Editing an antibody Fv against a Caudoviricetes minor tail protein

Target, the minor tail protein from Caudoviricetes: MKIVELTPVDDYGDEWVDGHIAFPLDQITAVVTVTVGEKTSTEVYAGATRQRVAEPYDVVLSRIGAQR

Starting Fv, numbered sequentially along its heavy (H:) and light (L:) chains: VH: QVQLQQSGPRLVRPSQTLSLTCAISGDSVSNGRVVWSWIRQSPSRGLEWLGRTRYKSSWTDDYAVSVKSRITVNPDTSRNQFTLQLNSVTPEDTALYYCARDRLGLVNSTPYFDYWGQGTLVTVSS VL: QSALTQPASVSGSPGQSITISCTGTSSDPNAYRYFSWYQQHPDKAPKVLLYENSKRASGVSSRFSGSKSGNTASLTISGLQAEDQADYHCSSLDSNARWVFGGGTKLTVL

Predicted structure:
Amino acid sequence: MKIVELTPVDDYGDEWVDGHIAFPLDQITAVVTVTVGEKTSTEVYAGATRQRVAEPYDVVLSRIGAQR
Amino acid sequence: QVQLQQSGPRLVRPSQTLSLTCAISGDSVSNGRVVWSWIRQSPSRGLEWLGRTRYKSSWTDDYAVSVKSRITVNPDTSRNQFTLQLNSVTPEDTALYYCARDRLGLVNSTPYFDYWGQGTLVTVSS
Amino acid sequence: QSALTQPASVSGSPGQSITISCTGTSSDPNAYRYFSWYQQHPDKAPKVLLYENSKRASGVSSRFSGSKSGNTASLTISGLQAEDQADYHCSSLDSNARWVFGGGTKLTVL
Repeated sequence: MKIVELTPVDDYGDEWVDGHIAFPLDQITAVVTVTVGEKTSTEVYAGATRQRVAEPYDVVLSRIGAQR
Repeated sequence: QVQLQQSGPRLVRPSQTLSLTCAISGDSVSNGRVVWSWIRQSPSRGLEWLGRTRYKSSWTDDYAVSVKSRITVNPDTSRNQFTLQLNSVTPEDTALYYCARDRLGLVNSTPYFDYWGQGTLVTVSS
Repeated sequence: QSALTQPASVSGSPGQSITISCTGTSSDPNAYRYFSWYQQHPDKAPKVLLYENSKRASGVSSRFSGSKSGNTASLTISGLQAEDQADYHCSSLDSNARWVFGGGTKLTVL
């Protein structure tokens, strides 16, 4: 099954220490830009999972497209 | 089990510094997956978040705009506690003060305050 | 006034369902996206009931449920019991990730 690896951040906009997350491509249902103050991140919805990631929206879409 | 035990004076004179301590058992103040906050409660303003400290690669903090010029939240790893210092207090700072932990999840989680101290009623009066 | 607006009081009879609302006053889509709810009995610290709008904290009865529609979060208590008489507070993060609490709602069980 194809996956995409991204860098998780918390709701305060900070990266998790040594954090990694992978999403199965077929479970991703939405990708949305979010901000905290001047920090911009991306929220990924996959199945019942919601997770903010550090990668910008267009980088997330590019990585999803690269895995087709 | 995580427990937060508060200590500090119950009476502070106007213009002085209010100092409260929150001692932690069952967790570490340097736990990078949680955030340590101070919250106060008064009849006129209800619950009011004051500020937080957290450890990642270094200590960072953030404070409510209303108190930002007067507040410091300090961790103490050697005693496993964190303190509130609020300078130049007035009677408007009279409140029930709580320390609290907010829990960060890894996946599919938002923060919330999962453990609270017992509360310390602080009166600011001459 | 708080950026999160709750009714000052609500009441209900045992066995009924009641709903407490919490409305964010900002139109900023990055503010007040996810709500938590706290129960506070007299002389006690608040205790978390719900987070992320609808997820129950550990040990919380399924009689407590939550939802969000637009800028308004809702806490519903079904099968109302005398022990549910308490103050209820909503909370959420503003666009700078600073916590805001609603003004609180006093629930009276009749």

Nothing here was measured: every structure and every effect on binding was computed by a predictive model.

Mutant 1. The L:p.Asn30Gly variant was predicted to engage the target less strongly than the parent sequence, meaning the best design so far. In CDR-L1, L:Asn30 had rested against target Thr35 and hydrogen-bonded to its backbone. Glycine has no side chain for either job, which may explain the decline, although the model could not place this mutant reliably. The asparagine was kept.

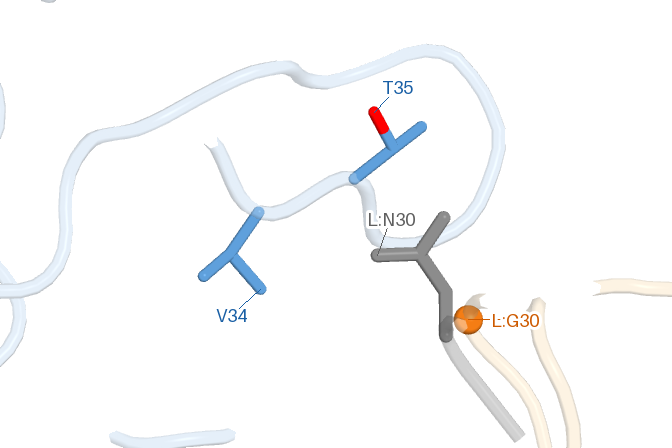
The L:p.Asn30Gly site with target Val34 and Thr35, with the old side chain in gray, the new residue in orange and the target's residues in blue. In every panel, a dashed line is a polar contact in that particular model; a bond that most other predictions lack is treated as absent in the text.

Mutant 2. According to the model, H:p.Gly32Thr + L:p.Ala97Gly likely enhanced binding. In CDR-H1, neither H:Gly32 nor H:Thr32 made a steady target contact. In CDR-L3, L:Ala97 had packed against target Tyr12, whereas glycine only grazed Tyr12 and Val36. These contacts did not explain the gain, and neither edit could be credited alone. Both were carried forward into the parent sequence.

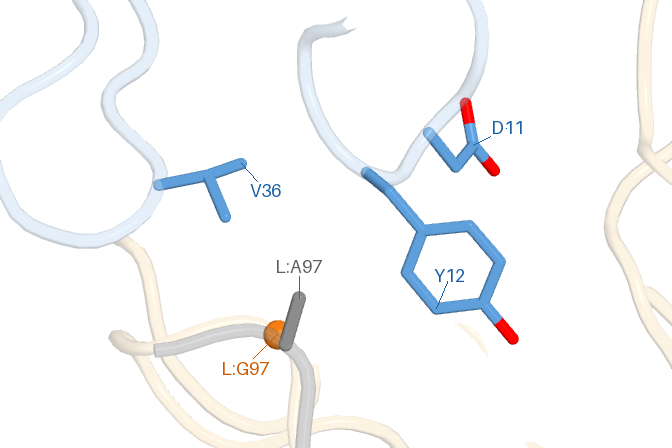
The L:p.Ala97Gly site with target Asp11, Tyr12 and Val36.

Mutant 3. Set against L:p.Arg33Gly + L:p.Asn96Gln, the parent sequence was expected to remain the better binder. L:Arg33 in CDR-L1 had formed a salt bridge with target Glu43, despite lying near the positive target Arg52. L:Asn96 in CDR-L3 had only brushed target Val36 and Gly37. No dependable structure emerged for the mutant. Losing the salt bridge was a plausible cause, but the two edits were not separated, and both were dropped.

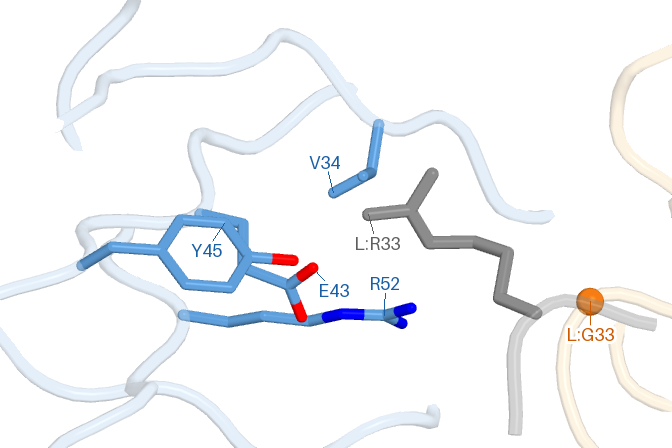
The L:p.Arg33Gly site with target Val34, Glu43, Tyr45 and Arg52.

Mutant 4. The H:p.Leu104Lys variant was modelled as binding less strongly than the parent sequence. H:Leu104 in CDR-H3 had packed against target Asp10 and Tyr12. Lysine kept that packing and added salt bridges to target Asp10 and Asp14, while H:Val35 gained contact with Tyr12. However, H:Arg54 lost its own bridge to Asp10. The lysine may have competed for an acidic patch that already had a partner, while paying to shed its surrounding water. Leucine stayed.

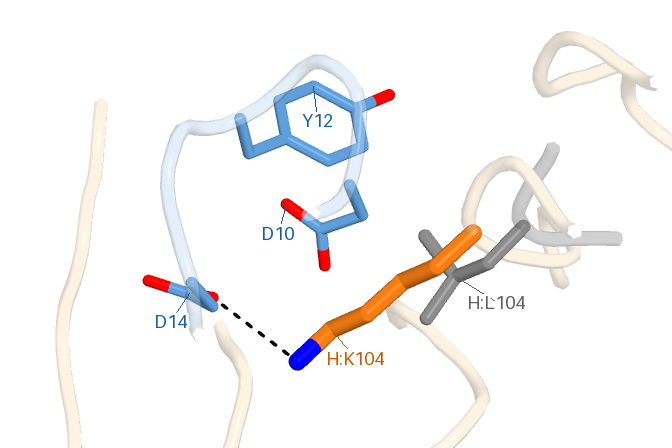
The H:p.Leu104Lys site with target Asp10, Tyr12 and Asp14.

Mutant 5. The prediction was that H:p.Arg52Leu likely strengthened binding. Both side chains packed against target Tyr12 from CDR-H2, but leucine did so without bringing a charge, which may have suited the space around the ring better. Elsewhere, H:Val35 gained packing on Tyr12 as L:Leu93 lost it, H:Leu104 reached target Trp16, and H:Arg33 hydrogen-bonded to the backbone of target Val17. The edit joined the parent sequence.

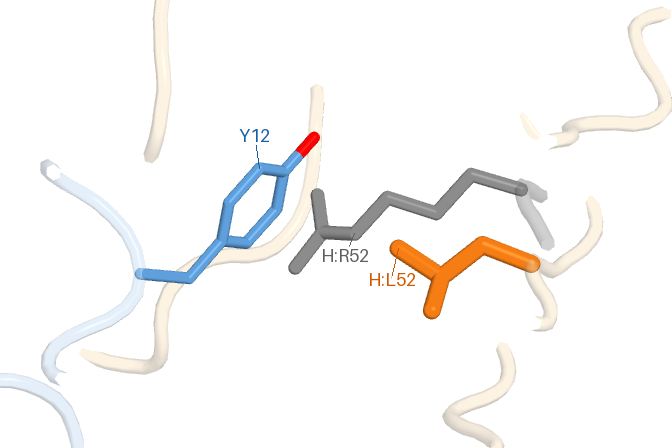
The H:p.Arg52Leu site with target Tyr12.

Mutant 6. Adopting H:p.Val107Ile would have given a weaker predicted binder than the parent sequence. H:Val107 in CDR-H3 had hydrogen-bonded through its backbone to target Gln51. Isoleucine preserved that bond and added packing on target Ile21, but the contacts of H:Arg33 with target Val17 and H:Leu104 with target Trp16 disappeared. The extra bulk may have shifted the fit, trading a local gain for losses elsewhere. Valine was retained.

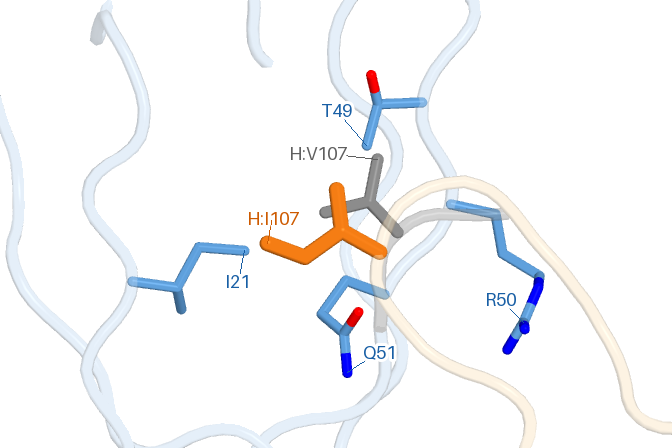
The H:p.Val107Ile site with target Ile21, Thr49, Arg50 and Gln51.

Mutant 7. The L:p.Tyr34Met + L:p.Glu52Lys variant was predicted to engage the target far less strongly than the parent sequence. Both original residues had held target Arg50: L:Tyr34 in CDR-L1 by packing and a hydrogen bond, and L:Glu52 in CDR-L2 by a salt bridge. Methionine lacks the ring and hydroxyl, and lysine would face arginine with a like charge. Either could have hurt, but the mutant's position on the target was too uncertain to interpret. Neither was kept.

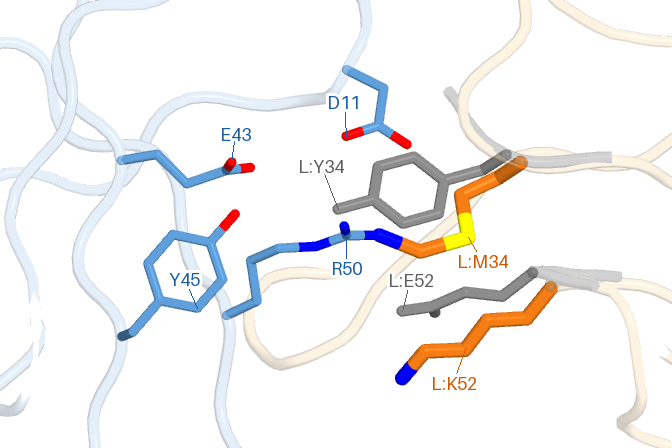
The L:p.Tyr34Met + L:p.Glu52Lys sites with target Asp11, Glu43, Tyr45 and Arg50.

Mutant 8. By the model's account, H:p.Asn108Gln likely diminished binding. H:Asn108 in CDR-H3 had packed against target Thr49, hydrogen-bonded to the backbones of target Ala48 and Arg50, and paired its own backbone with that of Arg50. Glutamine kept only the Thr49 packing. L:Arg33 gained a hydrogen bond to target Tyr45, but H:Thr32 and H:Arg33 lost contacts with target Val17, as did H:Leu104 with target Asp10. The longer side chain probably kept the loop from seating closely, and it was rejected.

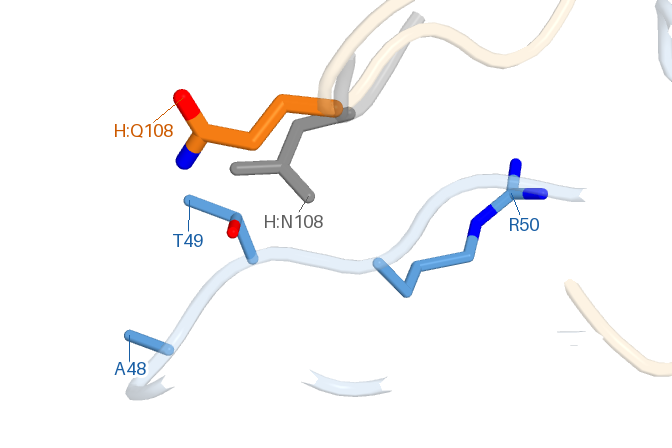
The H:p.Asn108Gln site with target Ala48, Thr49 and Arg50.

Mutant 9. Compared with L:p.Arg33Gln, the parent sequence was expected to be the better binder by a wide margin. Glutamine is polar but neutral, so it would relieve any repulsion from target Arg52 while giving up the salt bridge to target Glu43. The model found no trustworthy placement for the mutant. Together with mutant 3, this suggested that the bridge was worth more than the nearby like charge cost. Arginine remained.

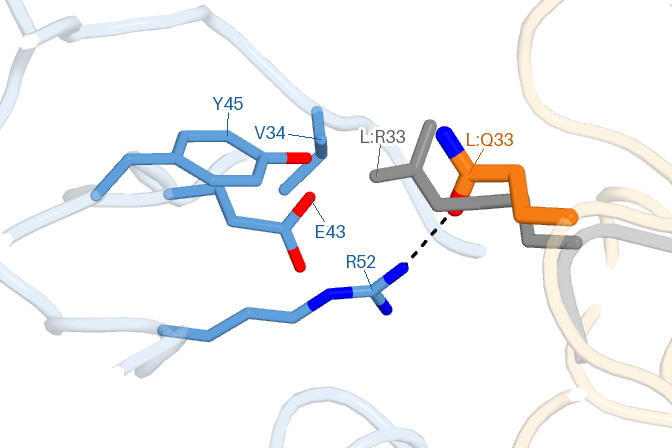
The L:p.Arg33Gln site with target Val34, Glu43, Tyr45 and Arg52.

Mutant 10. The L:p.Gly97Pro variant was computed to bind much less strongly than the parent sequence. Proline packed against target Tyr12 and Val36, which glycine had only skimmed. Meanwhile, H:Pro111 lost its packing on Tyr12, and hydrogen bonds from L:Asn30 to target Thr35 and from H:Arg33 to target Val17 vanished. Proline's rigid ring may have crowded the site or forced an unsuitable shape on CDR-L3. Glycine was kept.

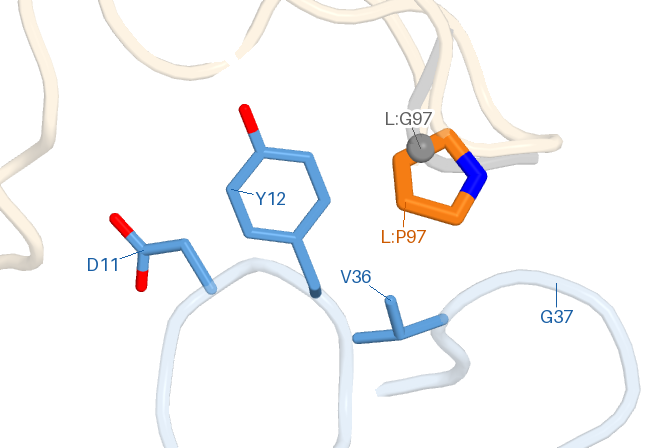
The L:p.Gly97Pro site with target Asp11, Tyr12, Val36 and Gly37.

Mutant 11. The model indicated that H:p.Lys56Trp likely weakened binding. H:Lys56 in CDR-H2 had lain against target Asp14, whereas tryptophan settled on target Trp16 and Val17. Both H:Thr32 and H:Arg33 lost their contacts with Val17. The large ring may have displaced those residues, and a positive side chain may have better suited this acidic target loop. The edit was dropped.

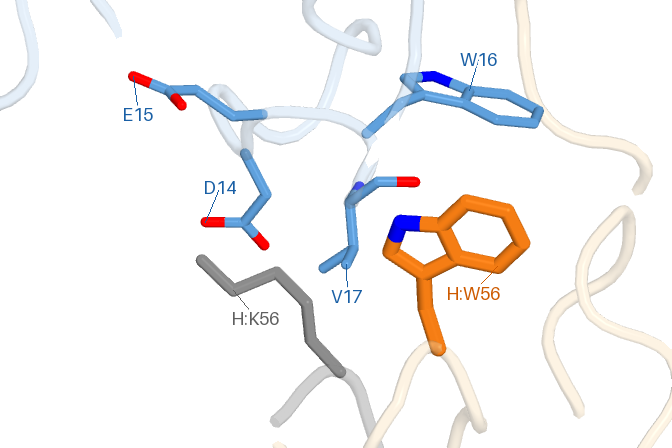
The H:p.Lys56Trp site with target Asp14, Glu15, Trp16 and Val17.

Mutant 12. Making L:p.Ser95Asn left the parent sequence as the better predicted binder. Serine and asparagine formed the same backbone-to-backbone hydrogen bond from CDR-L3 to target Gly37, so the local contact did not explain the difference. Farther away, L:Arg33 gained packing on target Val34, while hydrogen bonds from L:Asn30 to target Thr35 and from H:Arg33 to target Val17 were lost. The effect may have been indirect, and serine stayed.

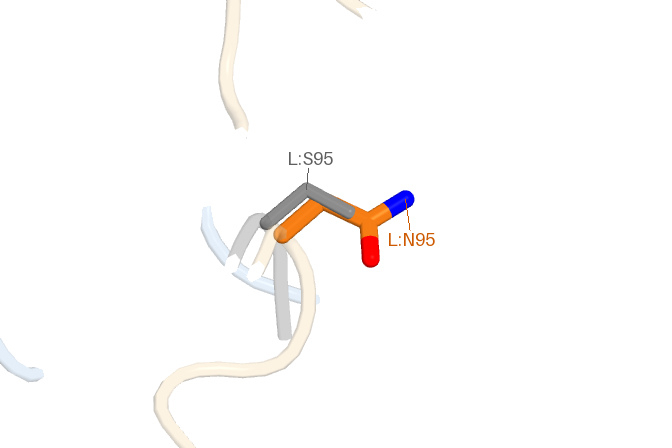
The L:p.Ser95Asn site, with no target residue near enough to be drawn.

Mutant 13. The H:p.Asn108Gly variant was predicted to engage the target about as strongly as the parent sequence. Glycine gave up the side-chain contacts but kept the backbone pairing with target Arg50, and took over the bond to target Gln51 from H:Val107. L:Tyr34 exchanged its Arg50 hydrogen bond for packing on target Glu43, L:Arg33 bonded to target Tyr45, and H:Arg33 lost its bond to target Val17. Read alongside mutant 8, this suggested that close backbone pairing mattered more than the amide. The tie left asparagine in place.

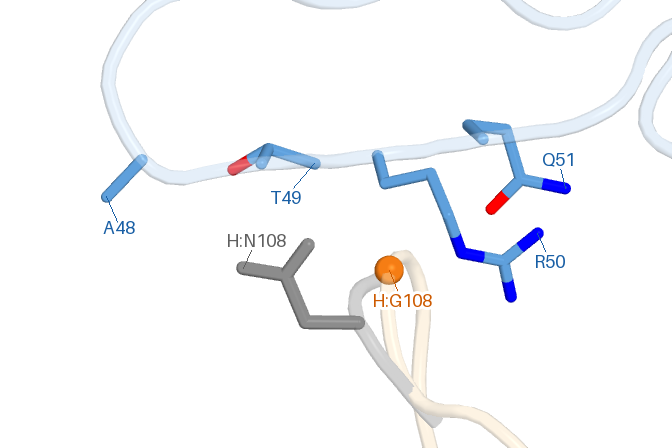
The H:p.Asn108Gly site with target Ala48, Thr49, Arg50 and Gln51.

Mutant 14. Going by the model, H:p.Thr110Ser likely enhanced binding. The edit removed a methyl group from CDR-H3 while preserving the hydroxyl, and both residues made only glancing contact with target Asp11 and Arg50. Hydrogen bonds from H:Arg33 to target Val17 and from L:Tyr34 to Arg50 were lost, so the contacts offered no explanation for the gain. An unbranched side chain may have eased the loop's shape. Serine entered the parent sequence.

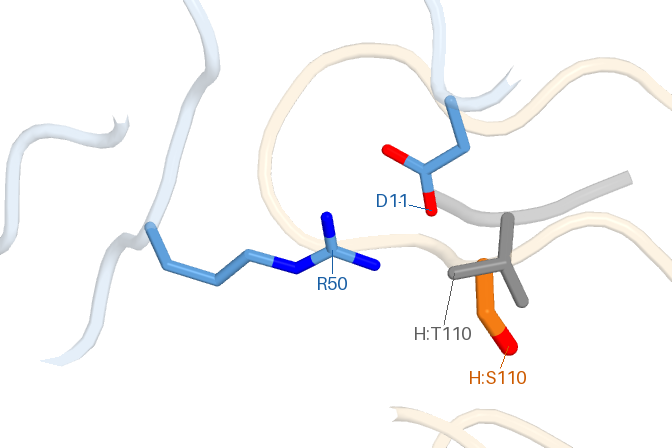
The H:p.Thr110Ser site with target Asp11 and Arg50.

Mutant 15. Had H:p.Lys56Tyr gone ahead, predicted binding would have fallen below that of the parent sequence. Lysine had packed against target Asp14 and hydrogen-bonded to the backbone of target Glu15. Tyrosine lay along target Asp14 through Val17 and bonded to the backbones of Glu15, Trp16 and Val17, while H:Asn108 lost its bond to target Ala48. As with tryptophan, broader contact did not help, perhaps because the positive charge was gone. Lysine was retained.

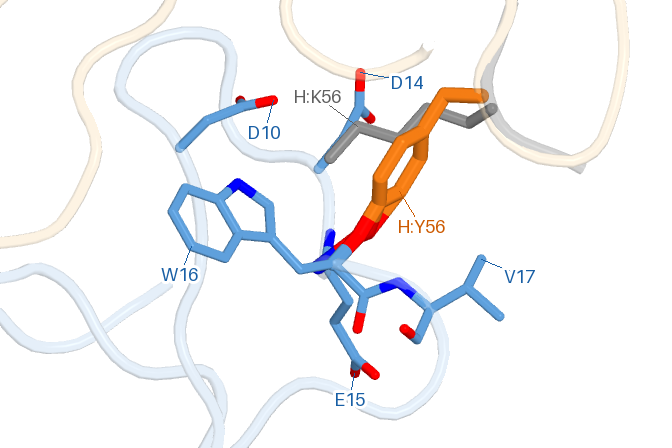
The H:p.Lys56Tyr site with target Asp10, Asp14, Glu15, Trp16 and Val17.

Mutant 16. The H:p.Leu106Ile variant was modelled as engaging the target more strongly than the parent sequence. H:Leu106 in CDR-H3 had packed against target Trp16, and isoleucine extended that contact to target Pro8 and Gln51. H:Arg33 also regained its hydrogen bond to the backbone of target Val17. Because the two side chains are equal in size and both nonpolar, branching closer to the backbone probably gave a better fit. The edit was carried forward.

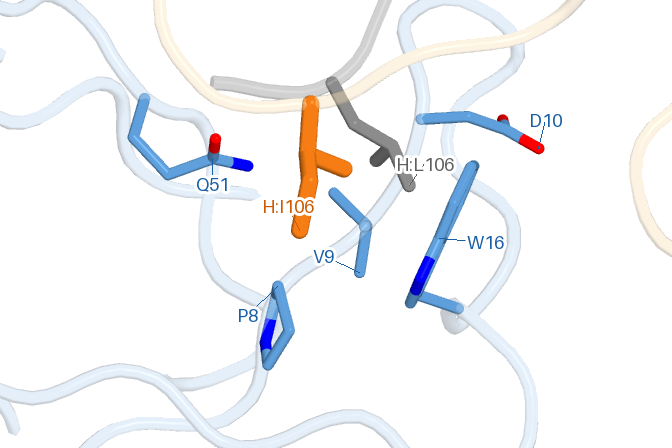
The H:p.Leu106Ile site with target Pro8, Val9, Asp10, Trp16 and Gln51.

Mutant 17. The calculation suggested that L:p.Glu52Asp likely reduced binding. Aspartate kept the salt bridge to target Arg50 and no longer sat close to the like-charged target Asp11. H:Ser109 and L:Tyr34 gained hydrogen bonds to Arg50, while L:Arg33 lost one to target Tyr45. These mostly favorable changes did not account for the result, though the shorter acid may have held Arg50 in a poorer position. Glutamate stayed.

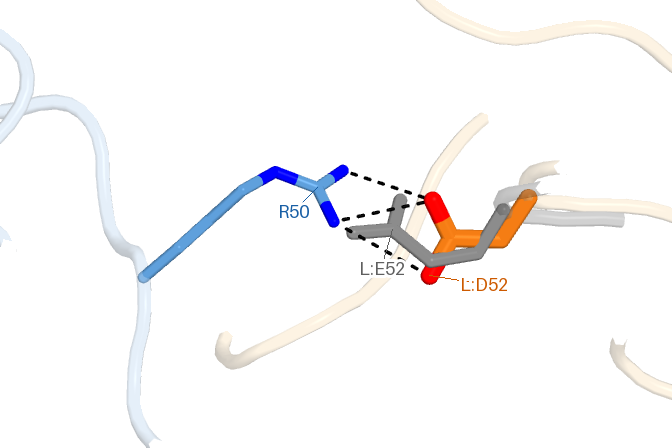
The L:p.Glu52Asp site with target Arg50.

Mutant 18. Against H:p.Asn108Trp + L:p.Ser95Val, the parent sequence was expected to be by far the better binder. H:Trp108 packed against target Ile21, Thr49, Arg50 and Gln51 but made none of asparagine's hydrogen bonds, including the backbone pairing. L:Val95 preserved the backbone bond to target Gly37. H:Thr32 and H:Arg33 lost contacts with target Val17, as did H:Ile106 with target Pro8. Crowding by tryptophan would fit the glutamine result, although valine may have contributed. Both edits were discarded.

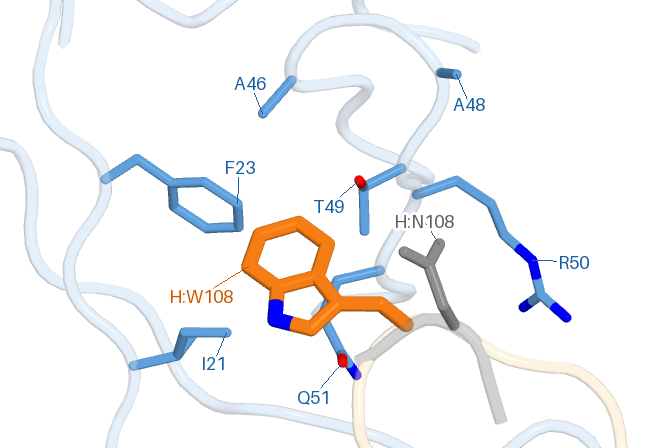
The H:p.Asn108Trp site with target residues including Ile21, Ala48, Thr49, Arg50 and Gln51.

The best design overall was mutant 16, which was predicted to bind far better than the starting Fv. It carried H:p.Gly32Thr + H:p.Arg52Leu + H:p.Leu106Ile + H:p.Thr110Ser + L:p.Ala97Gly.

Final sequence: VH: QVQLQQSGPRLVRPSQTLSLTCAISGDSVSNTRVVWSWIRQSPSRGLEWLGLTRYKSSWTDDYAVSVKSRITVNPDTSRNQFTLQLNSVTPEDTALYYCARDRLGIVNSSPYFDYWGQGTLVTVSS VL: QSALTQPASVSGSPGQSITISCTGTSSDPNAYRYFSWYQQHPDKAPKVLLYENSKRASGVSSRFSGSKSGNTASLTISGLQAEDQADYHCSSLDSNGRWVFGGGTKLTVL

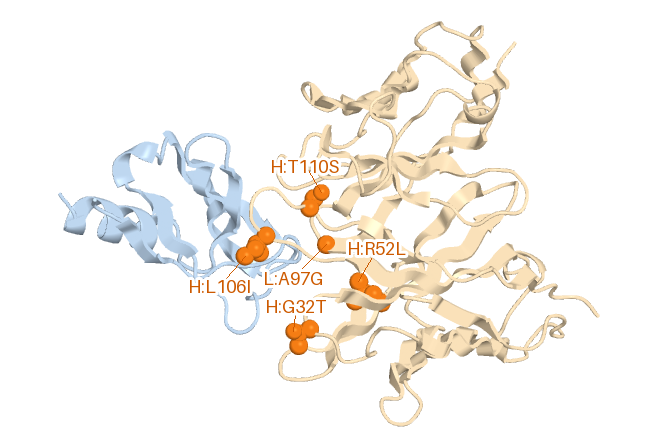
The whole final complex, with the target in pale blue, the binder in pale orange and the side chains that differ from the start as orange spheres.

The predictions favored a binder that surrounded target Tyr12 with nonpolar side chains (H:Val35, H:Leu52, H:Leu104, H:Pro111 and L:Leu93) while H:Asp102 and L:Trp99 hydrogen-bonded to it. Beta-branched H:Ile106 suited the surface at target Pro8 and Trp16, and H:Thr32 and H:Arg33 met target Val17. Positive H:Arg54 and H:Lys56 faced the acidic residues of the same target loop.

Along the target's strands, the model preferred complementary charges, with L:Arg33 opposite target Glu43, the longer acid L:Glu52 opposite target Arg50, and L:Tyr34 touching both. It also favored residues small enough for close backbone contact: asparagine or glycine at H:108 against Arg50, L:Asn30 at target Thr35 and L:Ser95 at target Gly37. The small H:Ser110 was preferred too, for no evident reason in the contacts.

The predictions argued against removing or reversing those paired charges, stripping the side chain from L:30, or adding a lysine at H:104. They also disfavored aromatics at H:56, proline at L:97, and larger side chains at H:107, H:108 or L:95. Several of these edits added local contacts yet lowered predicted binding, so each new contact was best judged alongside what the rest of the interface gave up.